The target is an IS110 family transposase from Actinomycetes, possibly a single domain of the full protein. Its binding site is mostly helical, with nonpolar side chains set among many arginines and histidines.

Target sequence: MRNQNYAARFPANSSSAESDTSPRKAAQVESVRFLTVARNSAVKARSAALVELQDVLVTAPAHVRDQITARGGHAQATQCAKLRADIIRLDDPAQAAKLTLRSLAKRIHGLDDEIAALDAQLHKLVTQTFPTVVSRLGIGTGHGAQLLITAGQNIDRLGSEAAFARLCGVAPIPVASGKTHRMRLHRGGDRQANRALHMIAVCRLRYDPRTTGYMQRRLAEGLSKKDILRCLKRFIAREVFNDVKTDFGFTWHLRDRPGAGH

The starting design is a helical minibinder of 81 residues: MKELLEEAKRKFRIQMKIFRKNGKVDDDTSSFALGTLFISLIMSVIEEDSGGDEIDDEIFREKLQKIMDSEGFDEFDKENI

Computed backbone of the complex, before any changes:
Amino acid sequence: MRNQNYAARFPANSSSAESDTSPRKAAQVESVRFLTVARNSAVKARSAALVELQDVLVTAPAHVRDQITARGGHAQATQCAKLRADIIRLDDPAQAAKLTLRSLAKRIHGLDDEIAALDAQLHKLVTQTFPTVVSRLGIGTGHGAQLLITAGQNIDRLGSEAAFARLCGVAPIPVASGKTHRMRLHRGGDRQANRALHMIAVCRLRYDPRTTGYMQRRLAEGLSKKDILRCLKRFIAREVFNDVKTDFGFTWHLRDRPGAGH
Amino acid sequence: MKELLEEAKRKFRIQMKIFRKNGKVDDDTSSFALGTLFISLIMSVIEEDSGGDEIDDEIFREKLQKIMDSEGFDEFDKENI
């Protein structure tokens, strides 16, 4: 008997998509990746500017600081954006503080707008690239983008839904001896994909009665909520695997497994 | 976290206005649109509360539960479709 890996069990092209859609999907995945880089950079820059704004407020002269009564960085930034410095007196620390606070506040608001614009473009691209996936309840643009990047970076290694589940950190829980056995997530993309599946499960528990009923039945069977959620994430990973294959139009396809008959 | 959540709700309302302005309005707005925007709101709050840094899954789940249990969140969720 030959020892076969999952890739040999799931040869290329299990979808009806023609080969022309695969090159365009690869380009769209790269576009999503670039826009995600820009978005993540803008998020970190905004967070740094919010910290810097707070630091300047703490050290500013009391009469400048006292004009800022809001709590929370964004509300403080909104107030700071209204400050007016006398630009011919910037040798006065109070005027320099006002100018600095207004500059940081305008930067924060500009980064907010940039992030919103990038999110809108990512939504458009993810919807075009993953129409089947995003038709599923609970998959948003951000999680769709991450699942797309994760799948696109690991296409050569996605031979089965079980391999995809391992990539997402939702591998089966062993039932031998009656104990659950959890796998530790790898850092980076696997963690983000696992989190995406978690949020989809949370969304379905909120808005889908079938999912709510499943949770109640498994609780009655004695499973913990944590273990039931892990099982849900595994079911969702199976859906995502199949939907990704459909939406990519790749040349791989599923083969029947021994014992997987009707 | 409360202040971040209120700002995220404001941005959400702006995004809904942009979405409707582009002619994609469904009077029977599906659970799909609500679920998508629900996730986007939660993730933006957690992302910003964490400074854009990667966080441990236990910390992520704690922040998620804090948002879900916040005063007025269920009412906001219902009103934005």
């Amino acid at each position: 008997m030959r020892n076969q890996n999952y890739a040999a069990r799931f040869p290329a092209n299990s979808s009806s998509a023609e080969s022309d859609t695969s090159p365009r999907k690869a380009a769209q995945v790269e576009s999503v990746r670039f826009l995600t880089v820009a978005r993540n950079s803008a998020v970190k820059a905004r967070s740094a500017a919010l910290v810097e704004l707070q630091d300047v407020l703490v050290t500013a002269p009391a009469h400048v600081r006292d004009q800022i009564t809001a709590r929370g960085g964004h509300a403080q930034a909104t107030q700071c954006a209204k400050l007016r410095a006398d630009i011919i007196r910037l040798d006065d620390p109070a005027q320099a503080a006002k100018l600095t606070l207004r500059s940081l506040a305008k930067r924060i608001h500009g980064l907010d707008d940039e992030i919103a614009a990038l999110d809108a473009q990512l939504h458009k691209l993810v919807t075009q690239t993953f129409p089947t996936v995003v038709s599923r309840l609970g998959i948003g643009t951000g999680h769709g983008a991450q699942l797309l990047i994760t799948a696109g970076q690991n296409i050569d290694r996605l031979g089965s839904e079980a391999a995809f589940a391992r990539l997402c950190g939702v591998a089966p829980i062993p039932v031998a001896s009656g104990k659950t056995h959890r796998m530790r997530l790898h850092r980076g993309g696997d963690r983000q994909a696992n989190r995406a599946l978690h949020m989809i499960a949370v969304c379905r528990l909120r808005y889908d009665p079938r999912t709510t009923g499943y949770m109640q039945r498994r609780l009655a069977e004695g499973l913990s909520k944590k273990d039931i959620l892990r099982c849900l994430k595994r079911f969702i990973a199976r859906e995502v695997f199949n939907d990704v294959k459909t939406d990519f139009g790749f040349t791989w396809h599923l083969r029947d497994r021994p014992g997987a008959g009707h | 976290m409360k202040e971040l959540l209120e700002e995220a709700k404001r941005k959400f309302r702006i995004q809904m206005k942009i979405f409707r302005k582009n002619g994609k309005v469904d009077d029977d707005t599906s659970s799909f649109a609500l679920g998508t925007l629900f996730i986007s709101l939660i993730m933006s709050v957690i992302e910003e509360d964490s400074g854009g840094d990667e966080i441990d899954d236990e910390i992520f789940r704690e922040k998620l539960q804090k948002i879900m249990d916040s005063e007025g969140f269920d009412e906001f969720d219902k009103e934005n479709i």

Every structure and binding outcome here is computed, and none has been measured. Each variant is built on the running best, initially the starting design, and compared with it.

The first variant pairs K11N with D57Q, and the short version is much worse predicted binding. Binder Asp57, in helix 3, forms salt bridges with target Arg191 and Arg195, which neutral glutamine cannot reproduce. Binder Lys11, in helix 1, has no steady partner on the target. The variant cannot be placed reliably, and although lost charge pairing is a plausible cause, either replacement could be responsible.

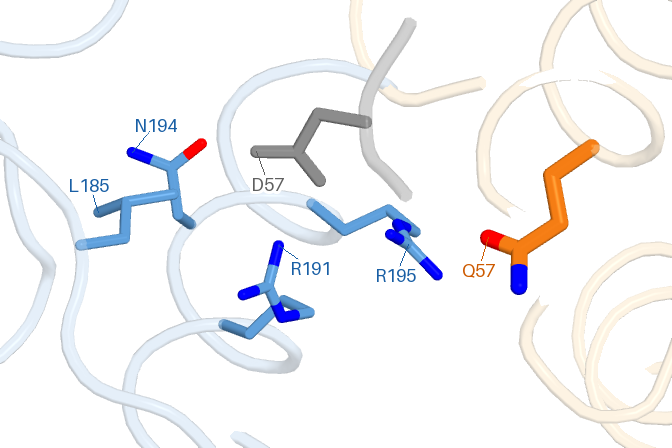
D57Q laid onto the earlier pose, with the old side chain gray, the new one orange, and target Leu185, Arg191, Asn194 and Arg195 blue. These views use one predicted model apiece and draw its polar contacts as dashes; the discussion ignores those that don't recur across predictions.

Modelled binding strength for the F32N variant is higher than for the running best. In binder helix 2, Phe32 lies against target Val134, Ser135 and Arg136, whereas the smaller, polar asparagine rests on Leu137. Elsewhere, binder Phe73 gains a backbone hydrogen bond to target Arg206, while other contacts go, including the salt bridge from binder Glu47 to target Arg39. Removing the ring may let the binder settle differently. F32N is carried forward.

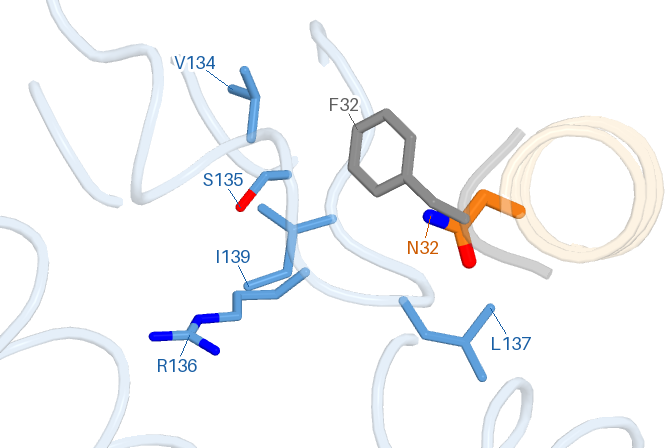
F32N beside target Val134, Ser135, Arg136 and Leu137.

The expected effect of K11Q on affinity is strongly detrimental. Neither lysine nor glutamine holds a steady target contact here, and binder Glu47 even regains its salt bridge, so the contacts do not explain the drop. The result does suggest that losing Lys11 could have mattered in the first variant too.

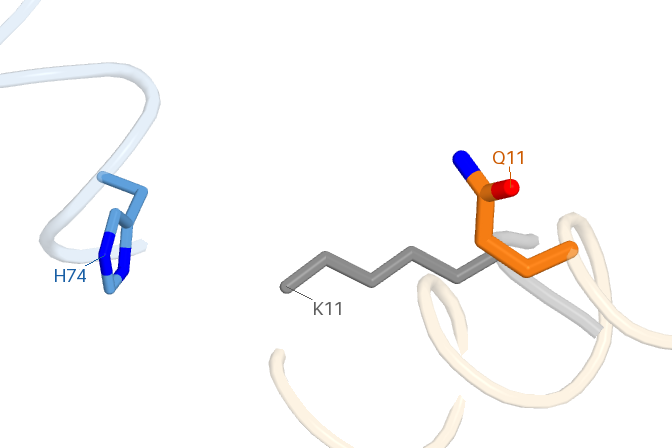
K11Q with target His74.

For Q15H, in short, the prediction is worse binding. This helix 1 position has no consistent target partner before or after. Binder Leu34 and Met68 gain packing, but Asp57 loses its salt bridge to target Arg191, so the cost may be indirect. Gln15 stays.

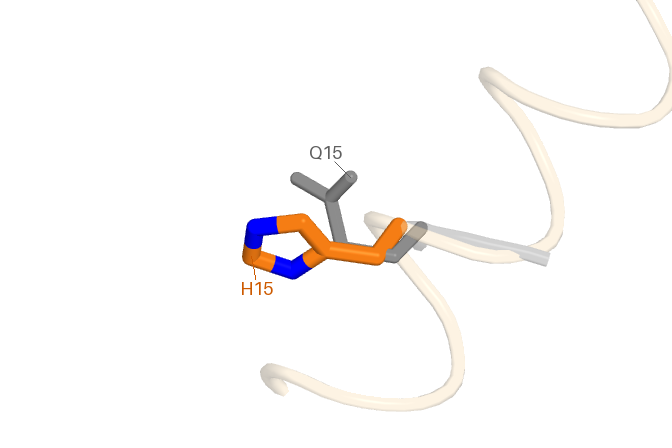
Q15H, with no target residue near enough to draw.

Computed binding strength for the variant combining E3W and K11N is far below that of the running best. Binder Glu3, in helix 1, only grazes the target loop at Arg71 and Gly72, and the variant has no dependable pose. The bulky tryptophan cannot be judged separately, particularly since every variant lacking Lys11 has fared badly.

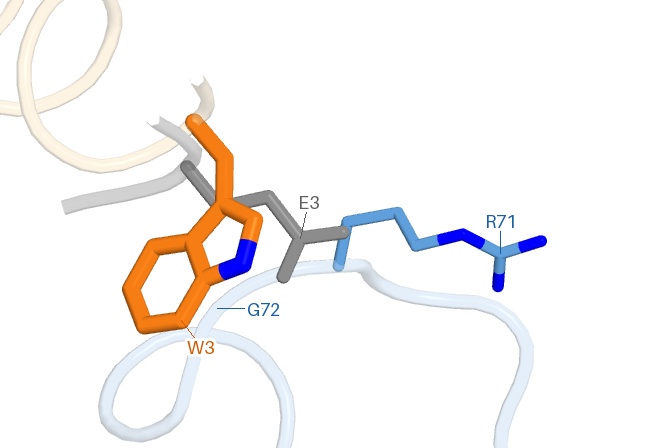
E3W laid onto the earlier pose, near target Arg71 and Gly72.

Together, G35Q and D56E have a strongly detrimental predicted effect on affinity. Gly35 in binder helix 2 lightly touches target Cys203 and Tyr207, while Asp56 in a binder loop brushes target Arg195. Glutamine may not fit where glycine does, but with two replacements and no trustworthy complex, this remains a guess.

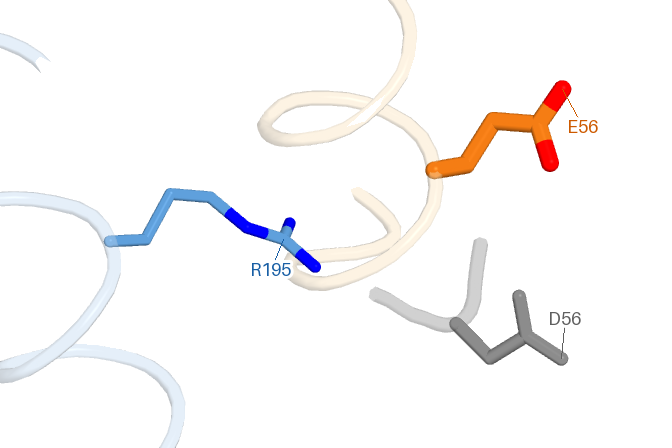
D56E laid onto the earlier pose, beside target Arg195.

The short version for F60E is that much weaker binding is expected. Phe60, in binder helix 3, sits against target Arg195 and Met199, and the variant finds no convincing placement. Glutamate might seem a natural partner for arginine, but this spot probably needs a broad nonpolar face to cover the methionine and the arginine's hydrocarbon stem.

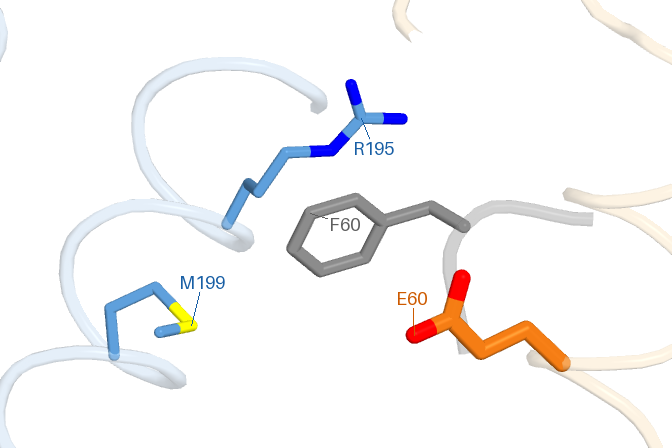
F60E laid onto the earlier pose, with target Arg195 and Met199.

Predicted binding strength for F38L is lower than for the running best. Phe38 in binder helix 2 spans target Arg206 and Tyr207, while leucine reaches only Tyr207. The backbone hydrogen bond from binder Phe73 to target Arg206 also disappears. Leucine keeps the nonpolar character but apparently lacks the ring's reach.

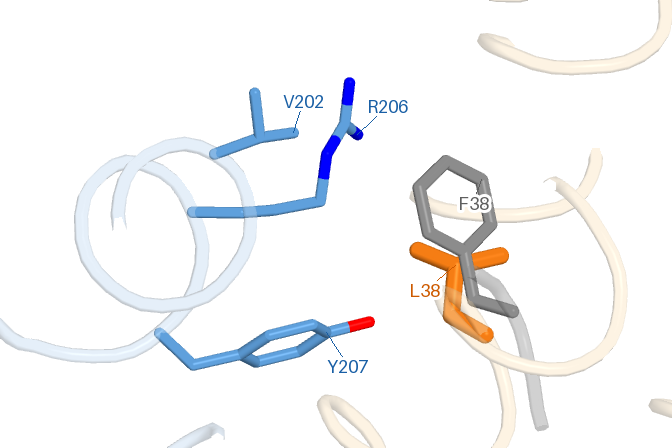
F38L facing target Val202, Arg206 and Tyr207.

The computed effect of G52S with F73Q on affinity is severely detrimental. Gly52, in a binder loop, skims target Lys44 and Ser47, and Phe73, in binder helix 4, makes the backbone bond to target Arg206. No reliable complex emerges. Serine could restrict the loop, or losing the ring could unsettle helix 4, and the two possibilities cannot be separated.

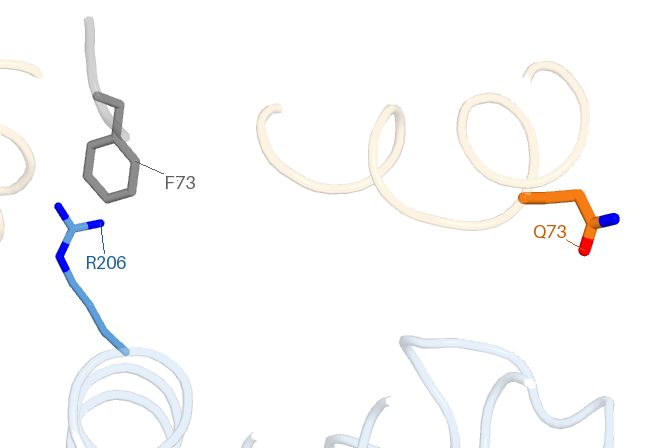
F73Q laid onto the earlier pose, next to target Arg206.

In brief, F38W is predicted to bind far worse. Where binder Phe38 fits against target Arg206 and Tyr207, the tryptophan variant yields no clear binding arrangement. Since smaller leucine and larger tryptophan both lose, the position seems to select for size and shape as well as hydrophobicity.

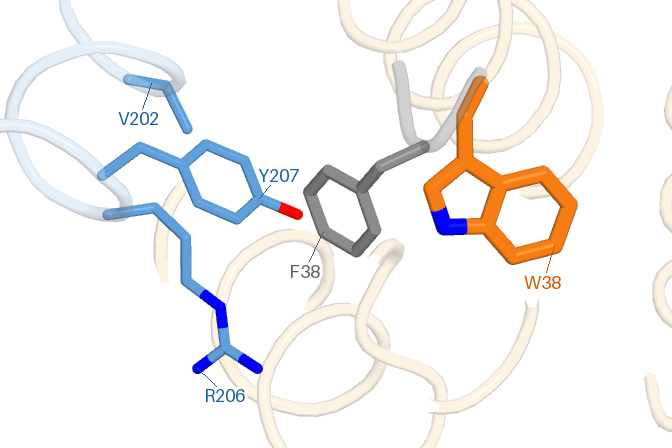
F38W with target Val202, Arg206 and Tyr207.

Modelled binding strength for F60W with F76P is about level with the running best. Binder Trp60 keeps the packing on target Arg195 and Met199 and adds His198, consistent with a place for aromatic rings. In binder helix 4, Pro76 loses phenylalanine's faint contact with target Arg206. Binder Asp77 gives up its bonds to target Arg206 and Tyr207, while binder Asp74 gains a salt bridge to that arginine. Proline often disturbs helices, so gains and losses may cancel. Neither replacement is kept.

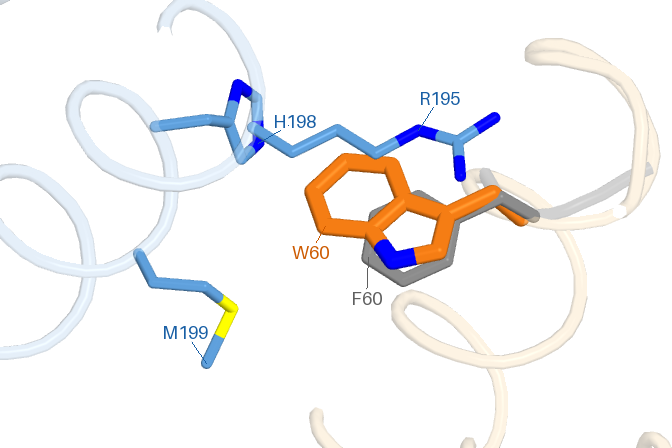
F60W among target Arg195, His198 and Met199.

The expected effect of R61F on affinity is beneficial. Arg61, in binder helix 3, hydrogen bonds to target Asn194 but brings its positive charge close to target Lys233. Phenylalanine instead lies against target His198, and binder Met68 picks up target Val202. Relief of repulsion and added packing probably outweigh the lost hydrogen bond. R61F joins F32N in the running best.

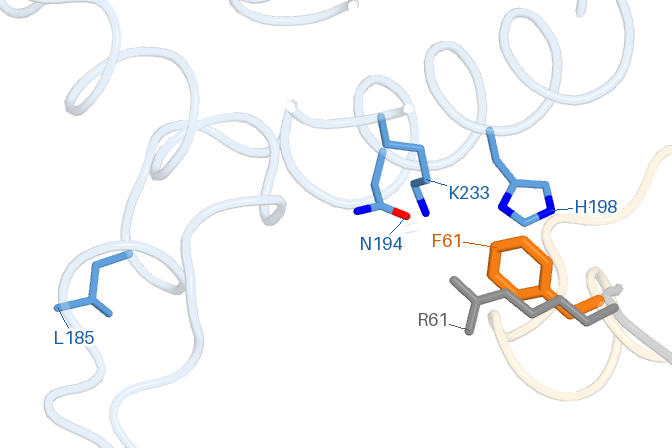
R61F with target Asn194, His198 and Lys233.

The short version for N32F with T36M, both in binder helix 2, is better predicted binding. Beforehand, Asn32 only brushes target Ser135, Arg136 and Leu137, and Thr36 scarcely reaches target Gly140. Now Phe32 meets target Cys203, Arg204 and Tyr207, and Met36 covers target Met199, Ile200 and Cys203, a nonpolar patch suited to its flexible chain. The returning phenylalanine has different partners from those it started with, so its value seems to depend on its surroundings. Neither replacement can take sole credit, and both are carried forward.

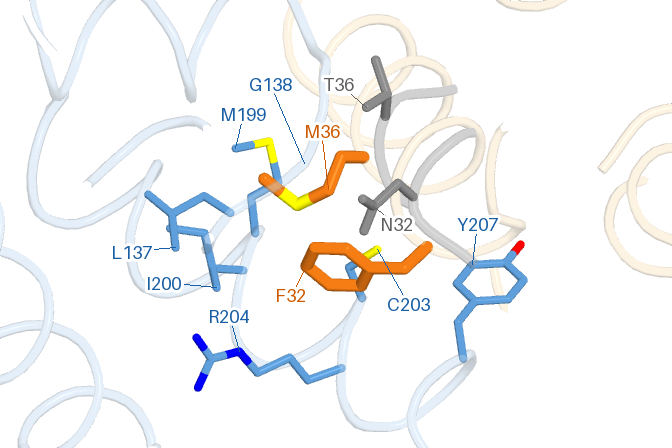
N32F and T36M with target Leu137, Met199, Ile200, Cys203, Arg204 and Tyr207.

Computed binding strength for Q15H with K24I is higher than for the running best. Binder Gln15 by now hydrogen bonds to the backbone of target Ala116. Histidine there rests against target Ala116 and Asp119 and hydrogen bonds to the latter. In a binder loop, Lys24 hardly touches target Ile139, whereas nonpolar Ile24 nestles against target Ala120 and His123. Binder Phe19 and Asn22 also gain contacts along this target helix. Q15H alone loses in an earlier setting, so either histidine helps once it has partners or K24I supplies the gain. Both are kept.

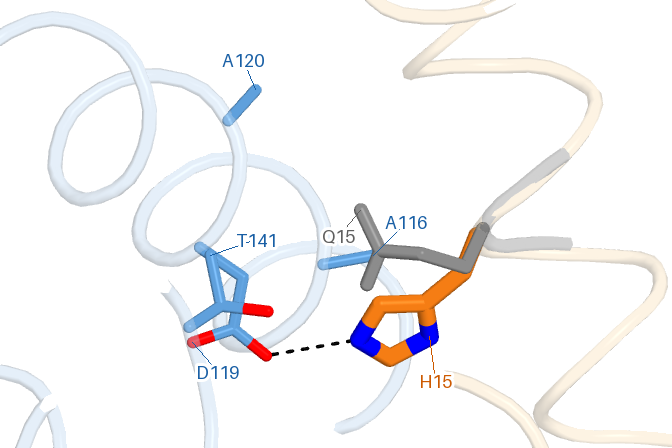
Q15H near target Ala116, Asp119, Ala120 and Thr141.

This last variant is the best overall, with predicted binding far better than at the start. It carries Q15H, K24I, T36M and R61F, with position 32 back at phenylalanine.

Final sequence: MKELLEEAKRKFRIHMKIFRKNGIVDDDTSSFALGMLFISLIMSVIEEDSGGDEIDDEIFFEKLQKIMDSEGFDEFDKENI

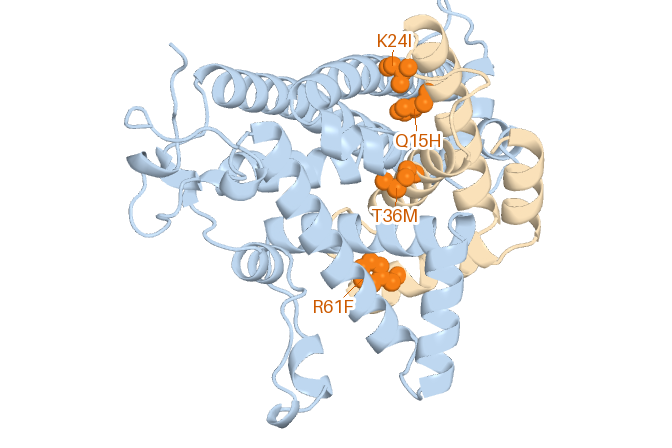
The final complex, with the target pale blue, the binder pale orange, and side chains that differ from the start as orange spheres.

The predictions favor a nonpolar binder face over the target stretch from Arg195 to Tyr207. That means Phe32 together with Met36, supported by Ile39 and Met43, and aromatic rings at 60 and 61. They also favor binder His15 with Ile24 against the target helix bearing Ala116 to His123. Around these patches, acidic binder residues meet target arginines: Asp57 pairs with Arg191 and Arg195, and Asp74 and Asp77 with Arg206.

Binder Lys11, which pairs with target Asp112 in the final model, is best retained, as is Phe38, although it is not among the final contacts. The predictions argue against glutamate at binder position 60 and suggest keeping positive charge at 61 away from target Lys233. Replacing binder Gly35, Gly52, Asp57 or Phe73 also calls for caution, though that evidence comes only from paired replacements.